The surface covered by this 81-residue minibinder is largely helical, with strands and loops alongside, and mixes hydrophobic side chains with charged ones. It belongs to a bacterial KilA-N DNA-binding domain-containing protein. None of these binders has been made or assayed; all structures and binding effects are computed.

Target: MKMRKDDLTGEGLIPMQRIQRSILLLRRERVILDRDLAELYGVENRALKQAVKRNPDRFPSDFMFELNETEVAFLVSQSVIPSKRELGGAAPYAFTEQGVAMLSSVLRSSQAVQVLFSVQN

Starting binder: MTDEELARKYRRVFNAYKAAFPGDSPSADRGFVEGLYKFHALREFADYISANPGASLDEIRRVVARLKREAKEKVEAFMAQ

The predicted pose of the binder on its target:
Amino acid sequence: MKMRKDDLTGEGLIPMQRIQRSILLLRRERVILDRDLAELYGVENRALKQAVKRNPDRFPSDFMFELNETEVAFLVSQSVIPSKRELGGAAPYAFTEQGVAMLSSVLRSSQAVQVLFSVQN
Amino acid sequence: MTDEELARKYRRVFNAYKAAFPGDSPSADRGFVEGLYKFHALREFADYISANPGASLDEIRRVVARLKREAKEKVEAFMAQ
Repeated sequence: MKMRKDDLTGEGLIPMQRIQRSILLLRRERVILDRDLAELYGVENRALKQAVKRNPDRFPSDFMFELNETEVAFLVSQSVIPSKRELGGAAPYAFTEQGVAMLSSVLRSSQAVQVLFSVQN
Repeated sequence: MTDEELARKYRRVFNAYKAAFPGDSPSADRGFVEGLYKFHALREFADYISANPGASLDEIRRVVARLKREAKEKVEAFMAQ
């Protein structure tokens, strides 16, 4: 059976297309969103956000920022992220290059997660 | 950007991190460097996909494997200095 695409993202293609679009340009910075990083690290997005919230001094605004409503609306209109309703009300976090580095540092020191691109011995 | 230019940029970023968090463990330090090279590998992957929209799944799998291996090698070289 060939599934008609009632949604724009077929189940077999969703992860690859999200990976293909993982790096965005926001506020003149290359960033990756929390949901994409959570998928790449193999963790729940809630657990990723909790790790950030427990370490506020490690995530200044040039490492991580929350998307504002204008940014969310734009990315929704471009089908980069789901609608605000599907986001559950919480604004996405965006991580810069050093923000991803800090997240990897925090996650590795906790030893709580497998990292998709990390070296697991 | 060359591998040497990237490594010099990442050394500056890492030194700033070490200055801010000098008490972090060696594991946390390695995690930070791994994060830097992971971001770079993801950028290279995105560039590859944009340039090769018709790539097969097998070709994509091979590129991902190569980028993961290269990132690991760069992390090891970085940490060895």

Each design modifies the incumbent, the best binder so far, beginning with this one.

Do Y10K and Y17L make this a better or a worse binder?

Result: A worse binder, by prediction. In the binder's first helix, Y10 hydrogen-bonds to target E97, while Y17 rests on target M102 and hydrogen-bonds to S105. The variant has no reliable placement, and losing either ring could be responsible.

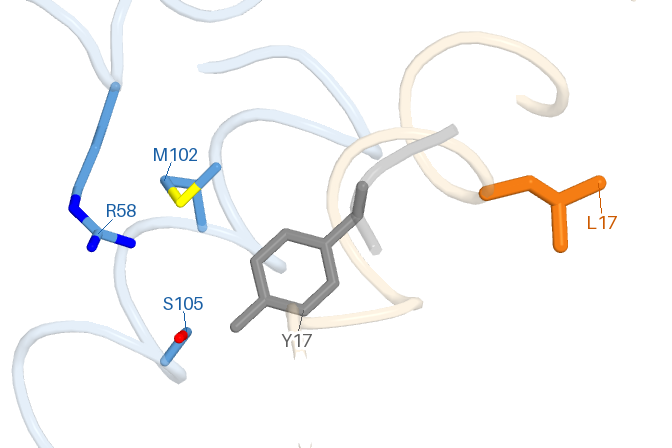
Y17L overlaid on the earlier pose, with the old side chain gray, the new one orange, and target R58, M102 and S105 blue. Each close-up shows one of several predicted models, with close polar atoms joined by dashes; the text goes by what most predictions agree on, which may be fewer bonds.

Does pairing F32Y with F39I improve, impair or maintain binding?

Result: It is predicted to impair binding. In the second helix, F32 lies against target A101, M102 and S105, and F39 against target R30, I32, T96, E97 and V100. Isoleucine may be too small for that broad patch, but the new contacts are uncertain and neither mutation is isolated.

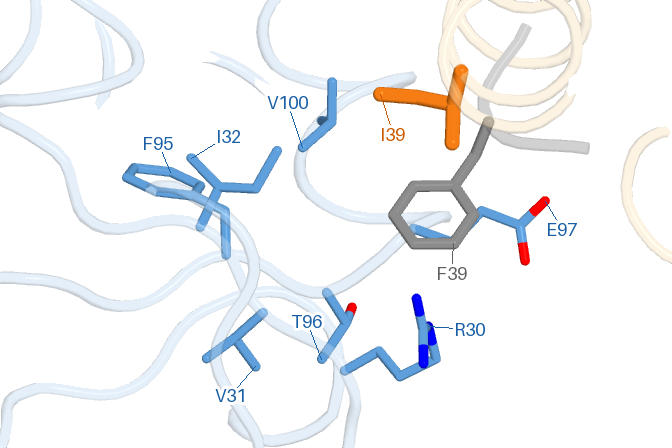
F39I beside target R30, V31, I32, F95, T96, E97 and V100.

Were the binder to carry F32V, how would it fare?

Result: Worse than the incumbent, as modelled. No dependable binding position emerges, perhaps because valine cannot span target A101, M102 and S105 as the ring does.

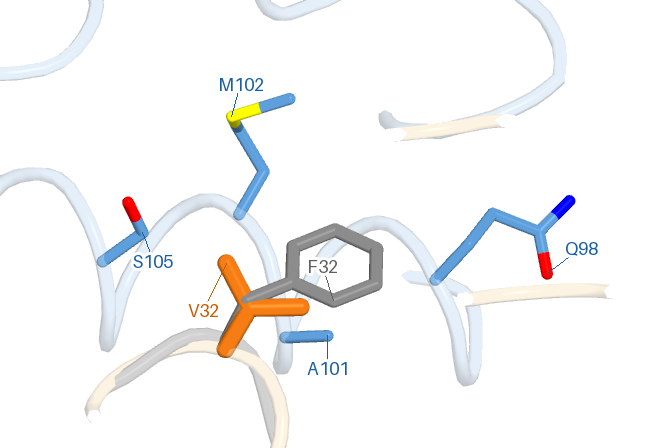
F32V overlaid on the earlier pose, near target Q98, A101, M102 and S105.

What would you expect from G35W with R43W?

Result: Expect weaker binding. In the second helix, G35 grazes target V100, A101 and S104, and R43 leans on target I23 and R30. Two tryptophans may crowd this face, though their placement is unresolved.

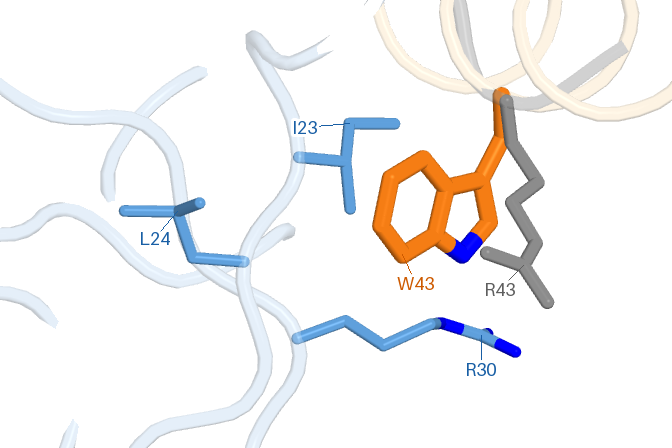
R43W overlaid on the earlier pose, near target I23, L24 and R30.

Does K38G make the binder stickier?

Result: Yes, far stickier by prediction, and this becomes the incumbent. The second-helix lysine lies against target F117, whereas glycine only brushes L116. The binder shifts, and its F39 loses touch with target T96. Since the gain comes despite lost contacts, the long, charged side chain may have hindered a better fit.

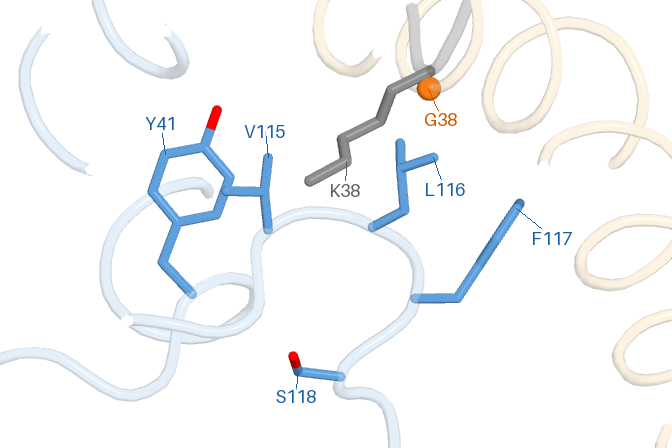
K38G beside target Y41, V115, L116, F117 and S118.

Would D24W and A28V give a better or a worse binder?

Result: A far worse one, as computed. Binder loop residue D24 forms a salt bridge with target R58, and second-helix A28 has a backbone hydrogen bond with target S105. Tryptophan removes the charge and valine may crowd a close approach, but the variant cannot be placed reliably.

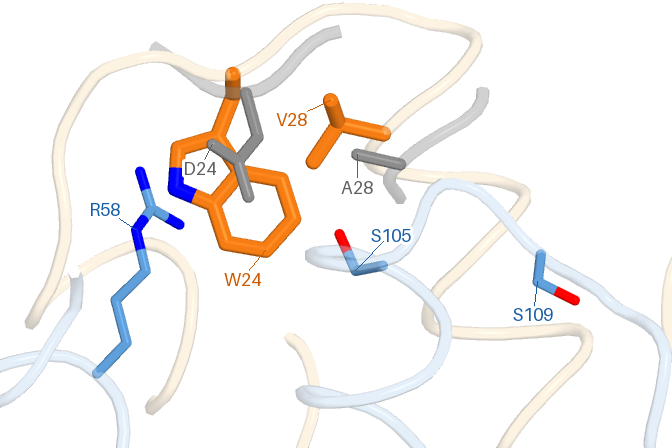
A28V and D24W beside target R58, S105 and S109.

Is S27D likely to improve, impair or maintain binding?

Result: It maintains predicted binding, so the incumbent stays. Early in the second helix, serine's faint contact with target R108 becomes a backbone hydrogen bond as the binder shifts, without evident net benefit.

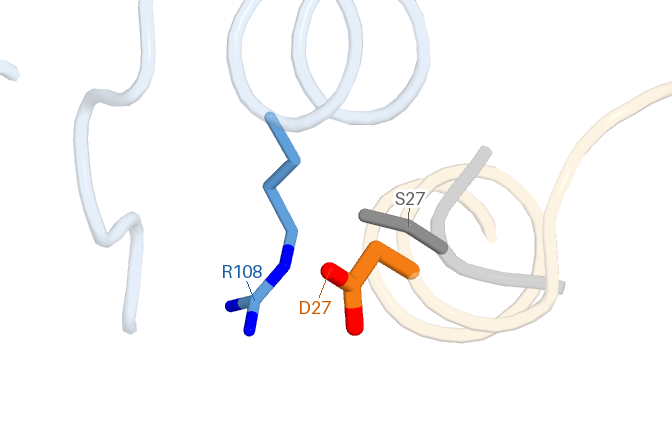
S27D beside target R108.

How would a binder carrying E34P compare with the incumbent?

Result: Far worse, in the prediction. The E34 salt bridge to target R108 is removed, and no trustworthy complex emerges. Proline also lacks the backbone hydrogen that a helix uses, so it may distort the second helix.

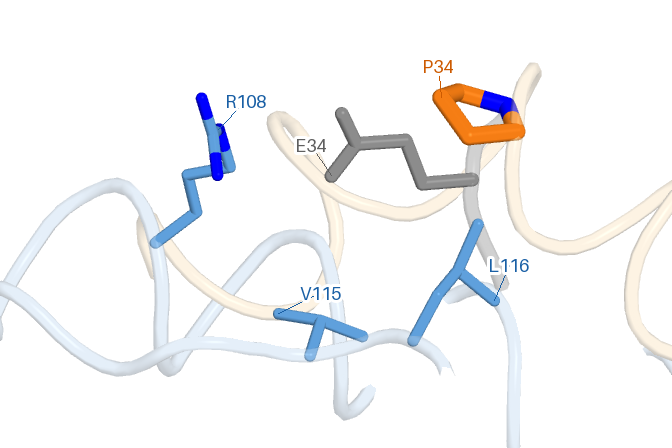
E34P overlaid on the earlier pose, near target R108, V115 and L116.

What should we expect from R43V with F45L?

Result: Expect stronger binding; both mutations carry forward. Valine keeps the contacts with target I23 and R30 while removing a positive charge beside that arginine, plausibly easing repulsion. Further along the second helix, leucine meets target I19 as phenylalanine did. The binder shifts, its S27 hydrogen-bonding to the backbone of target R108 and its F39 regaining target T96. Neither mutation can be credited alone.

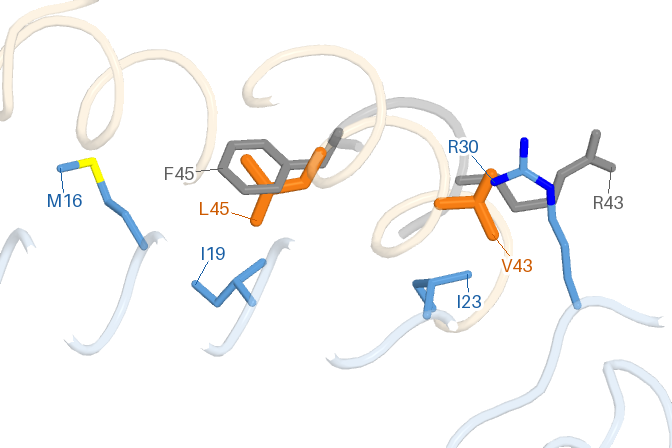
R43V and F45L beside target M16, I19, I23 and R30.

Do S27D and L45I together make the binder stickier?

Result: Yes, it is predicted to be stickier and becomes the incumbent. Aspartate gives up serine's hydrogen bond and only skims target R108. Isoleucine stays on target I19, and binder I49 now reaches target M16. The earlier neutral showing of S27D hints that packing matters more here, but that was in a different background.

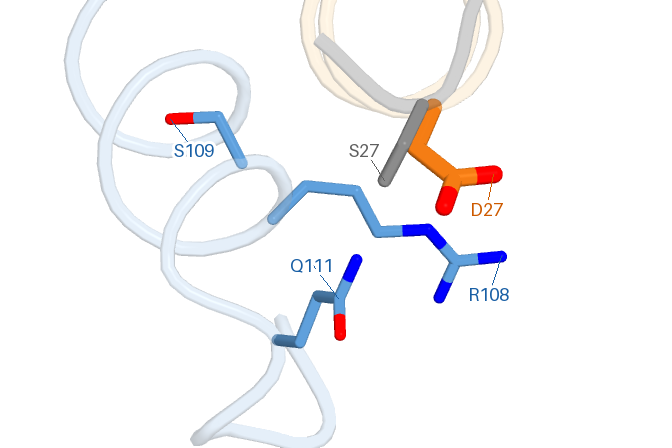
S27D beside target R108, S109 and Q111.

Is the binder better or worse with F21Y and I49M?

Result: Neither; predicted binding is comparable, and the incumbent stays. In the binder's loop, tyrosine keeps phenylalanine's contacts with target R58 and M102 but loses D57. In the second helix, methionine adds target Q17 to M16 and Q20. Both substitutions broadly preserve the original chemistry.

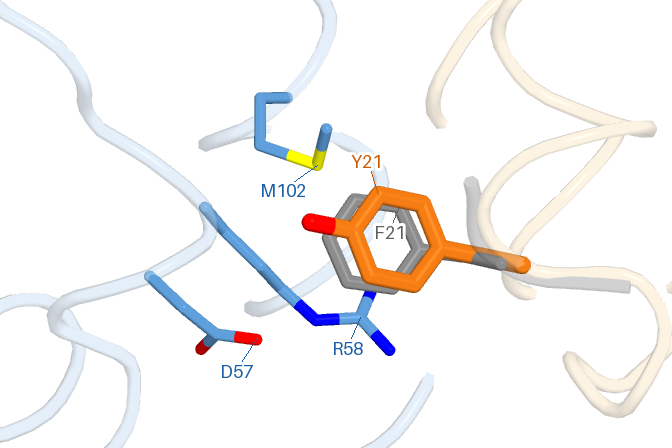
F21Y beside target D57, R58 and M102.

Would F21K improve, impair or maintain binding?

Result: It greatly impairs modelled binding. Lysine gains a salt bridge with target D57 but abandons M102 and brings positive charge near R58. Binder V13 and A46 also lose target Q98 and I23, respectively. The new ion pair apparently cannot make up for the ring's packing.

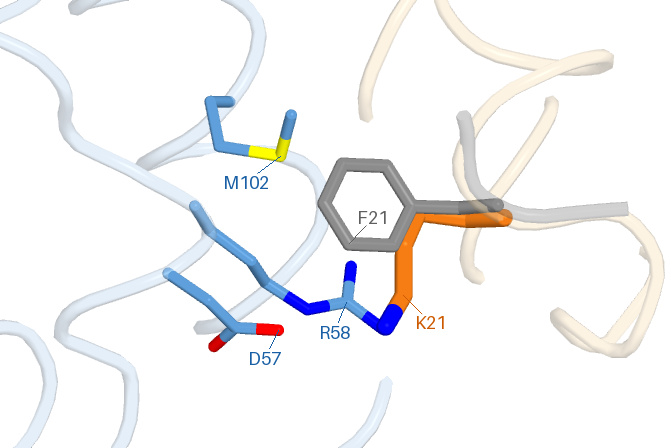
F21K beside target D57, R58 and M102.

Were the binder to carry G31Y and V64Y, how would it fare?

Result: On par by prediction, so neither is kept. Second-helix G31 has only glancing contacts, whereas tyrosine lies against target S105, R108 and S109 and makes a backbone hydrogen bond with S104. In the third helix, Y64 turns a light touch on target M16 into packing on M16 and I19. Binder F39 gains contacts too, but losses may offset all this: binder Y17 no longer bonds to target S105, and binder I45 leaves target I19.

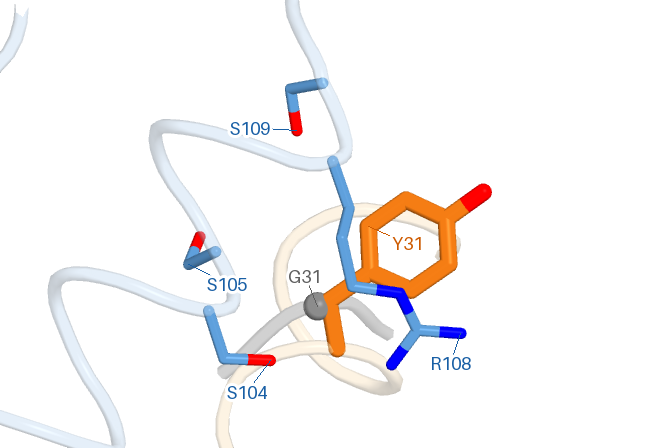
G31Y beside target S104, S105, R108 and S109.

What would you expect from F32Y with R61L?

Result: Expect roughly unchanged binding; the incumbent stays. Tyrosine preserves the ring's contacts and adds a hydrogen bond to target Q98. Third-helix L61 settles on target M16, which arginine only grazed, and binder L42 gains target L116. The extra contacts bring no clear advantage, but tyrosine seems acceptable at binder position 32 in this setting.

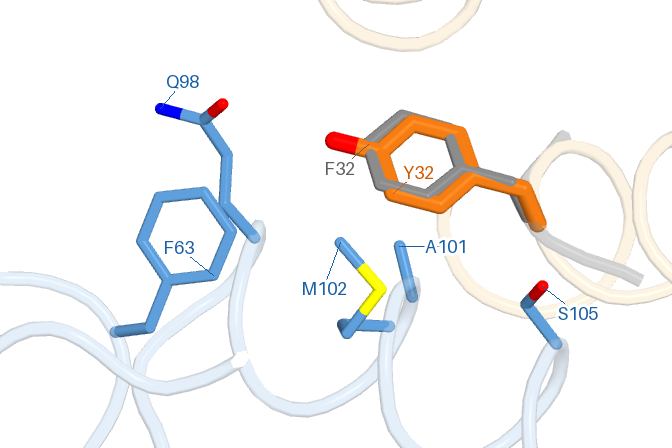
F32Y beside target F63, Q98, A101, M102 and S105.

Do F32I and I49V make the binder stickier?

Result: No, it is predicted to be less sticky. Isoleucine still meets target A101, M102 and S105, while valine keeps target Q20 but loses M16. Binder G31 gains a backbone hydrogen bond with target S104. Either smaller side chain could cost buried hydrophobic surface.

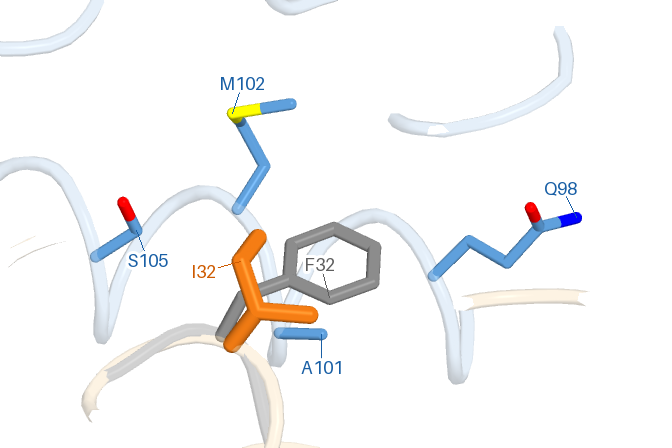
F32I beside target Q98, A101, M102 and S105.

Do F32W and S50N make a better or a worse binder?

Result: A worse binder, as modelled. Tryptophan keeps the old contacts and adds target F63, second-helix N50 hydrogen-bonds to target Q20 as serine did, and binder L36 gains target E97. These contacts do not explain the decline.

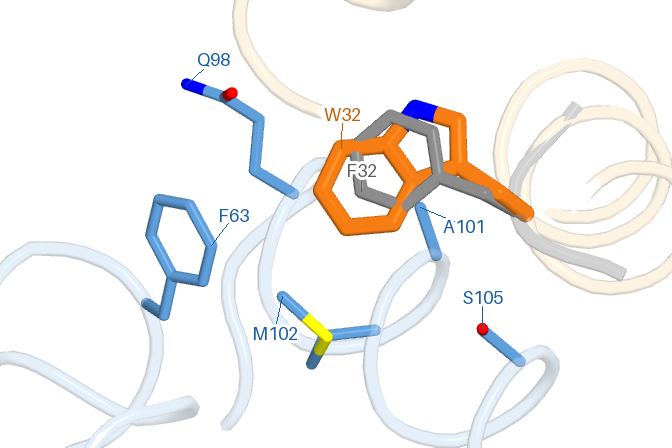
F32W beside target F63, Q98, A101, M102 and S105.

Does V43W with R61T improve, impair or maintain binding?

Result: It is predicted to impair binding severely. Tryptophan reaches beyond target I23 and R30 to V31, I32 and E97, while threonine loses arginine's faint contacts with target L8, G12 and M16. The binder sits differently, suggesting that the large ring may displace it, although the two mutations are not separated.

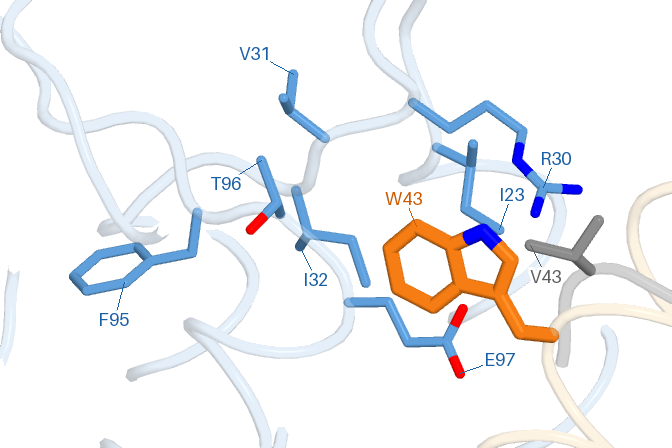
V43W beside target I23, R30, V31, I32, F95, T96 and E97.

The best design overall carries S27D, K38G, R43V and F45I, and its predicted binding is far better than that of the start.

Final binder: MTDEELARKYRRVFNAYKAAFPGDSPDADRGFVEGLYGFHALVEIADYISANPGASLDEIRRVVARLKREAKEKVEAFMAQ

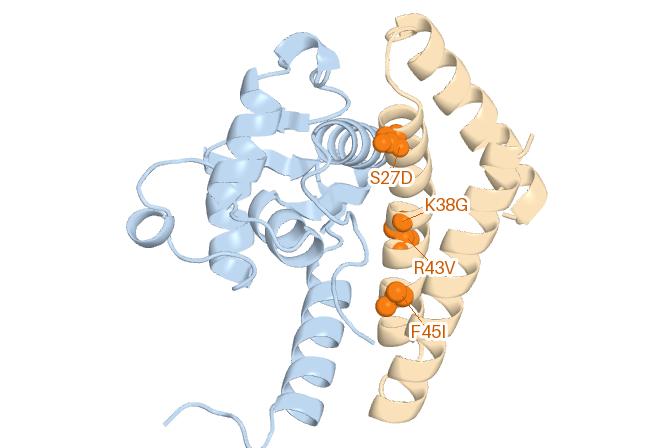
The final complex, with the target pale blue, the binder pale orange and side chains that differ from the start as orange spheres.

What does this target want from a binder?

The predictions favor a hydrophobic face on the second helix. Binder F39 covers the patch around target I32 and V100, and F32 covers target A101 and M102. Phenylalanine, or perhaps tyrosine, suits position 32, while designs with valine, isoleucine or tryptophan there fare worse. Aliphatic side chains at binder positions 43, 45 and 49 meet target I23, I19 and M16, respectively, and rings at binder 17 and 21 rest on target M102.

Polar contacts surround this face in the favored model. Binder K9 and Y10 engage target E97, and the binder's acidic D24, E34 and D47 pair with target R58, R108 and R30, respectively.

Elsewhere on the binder, the predictions favor glycine over lysine at 38 and argue against lysine at 21, proline at 34 and, on the evidence of paired mutations, tryptophan at 43. They appear to reward a close fit of the whole helix more than added contacts alone.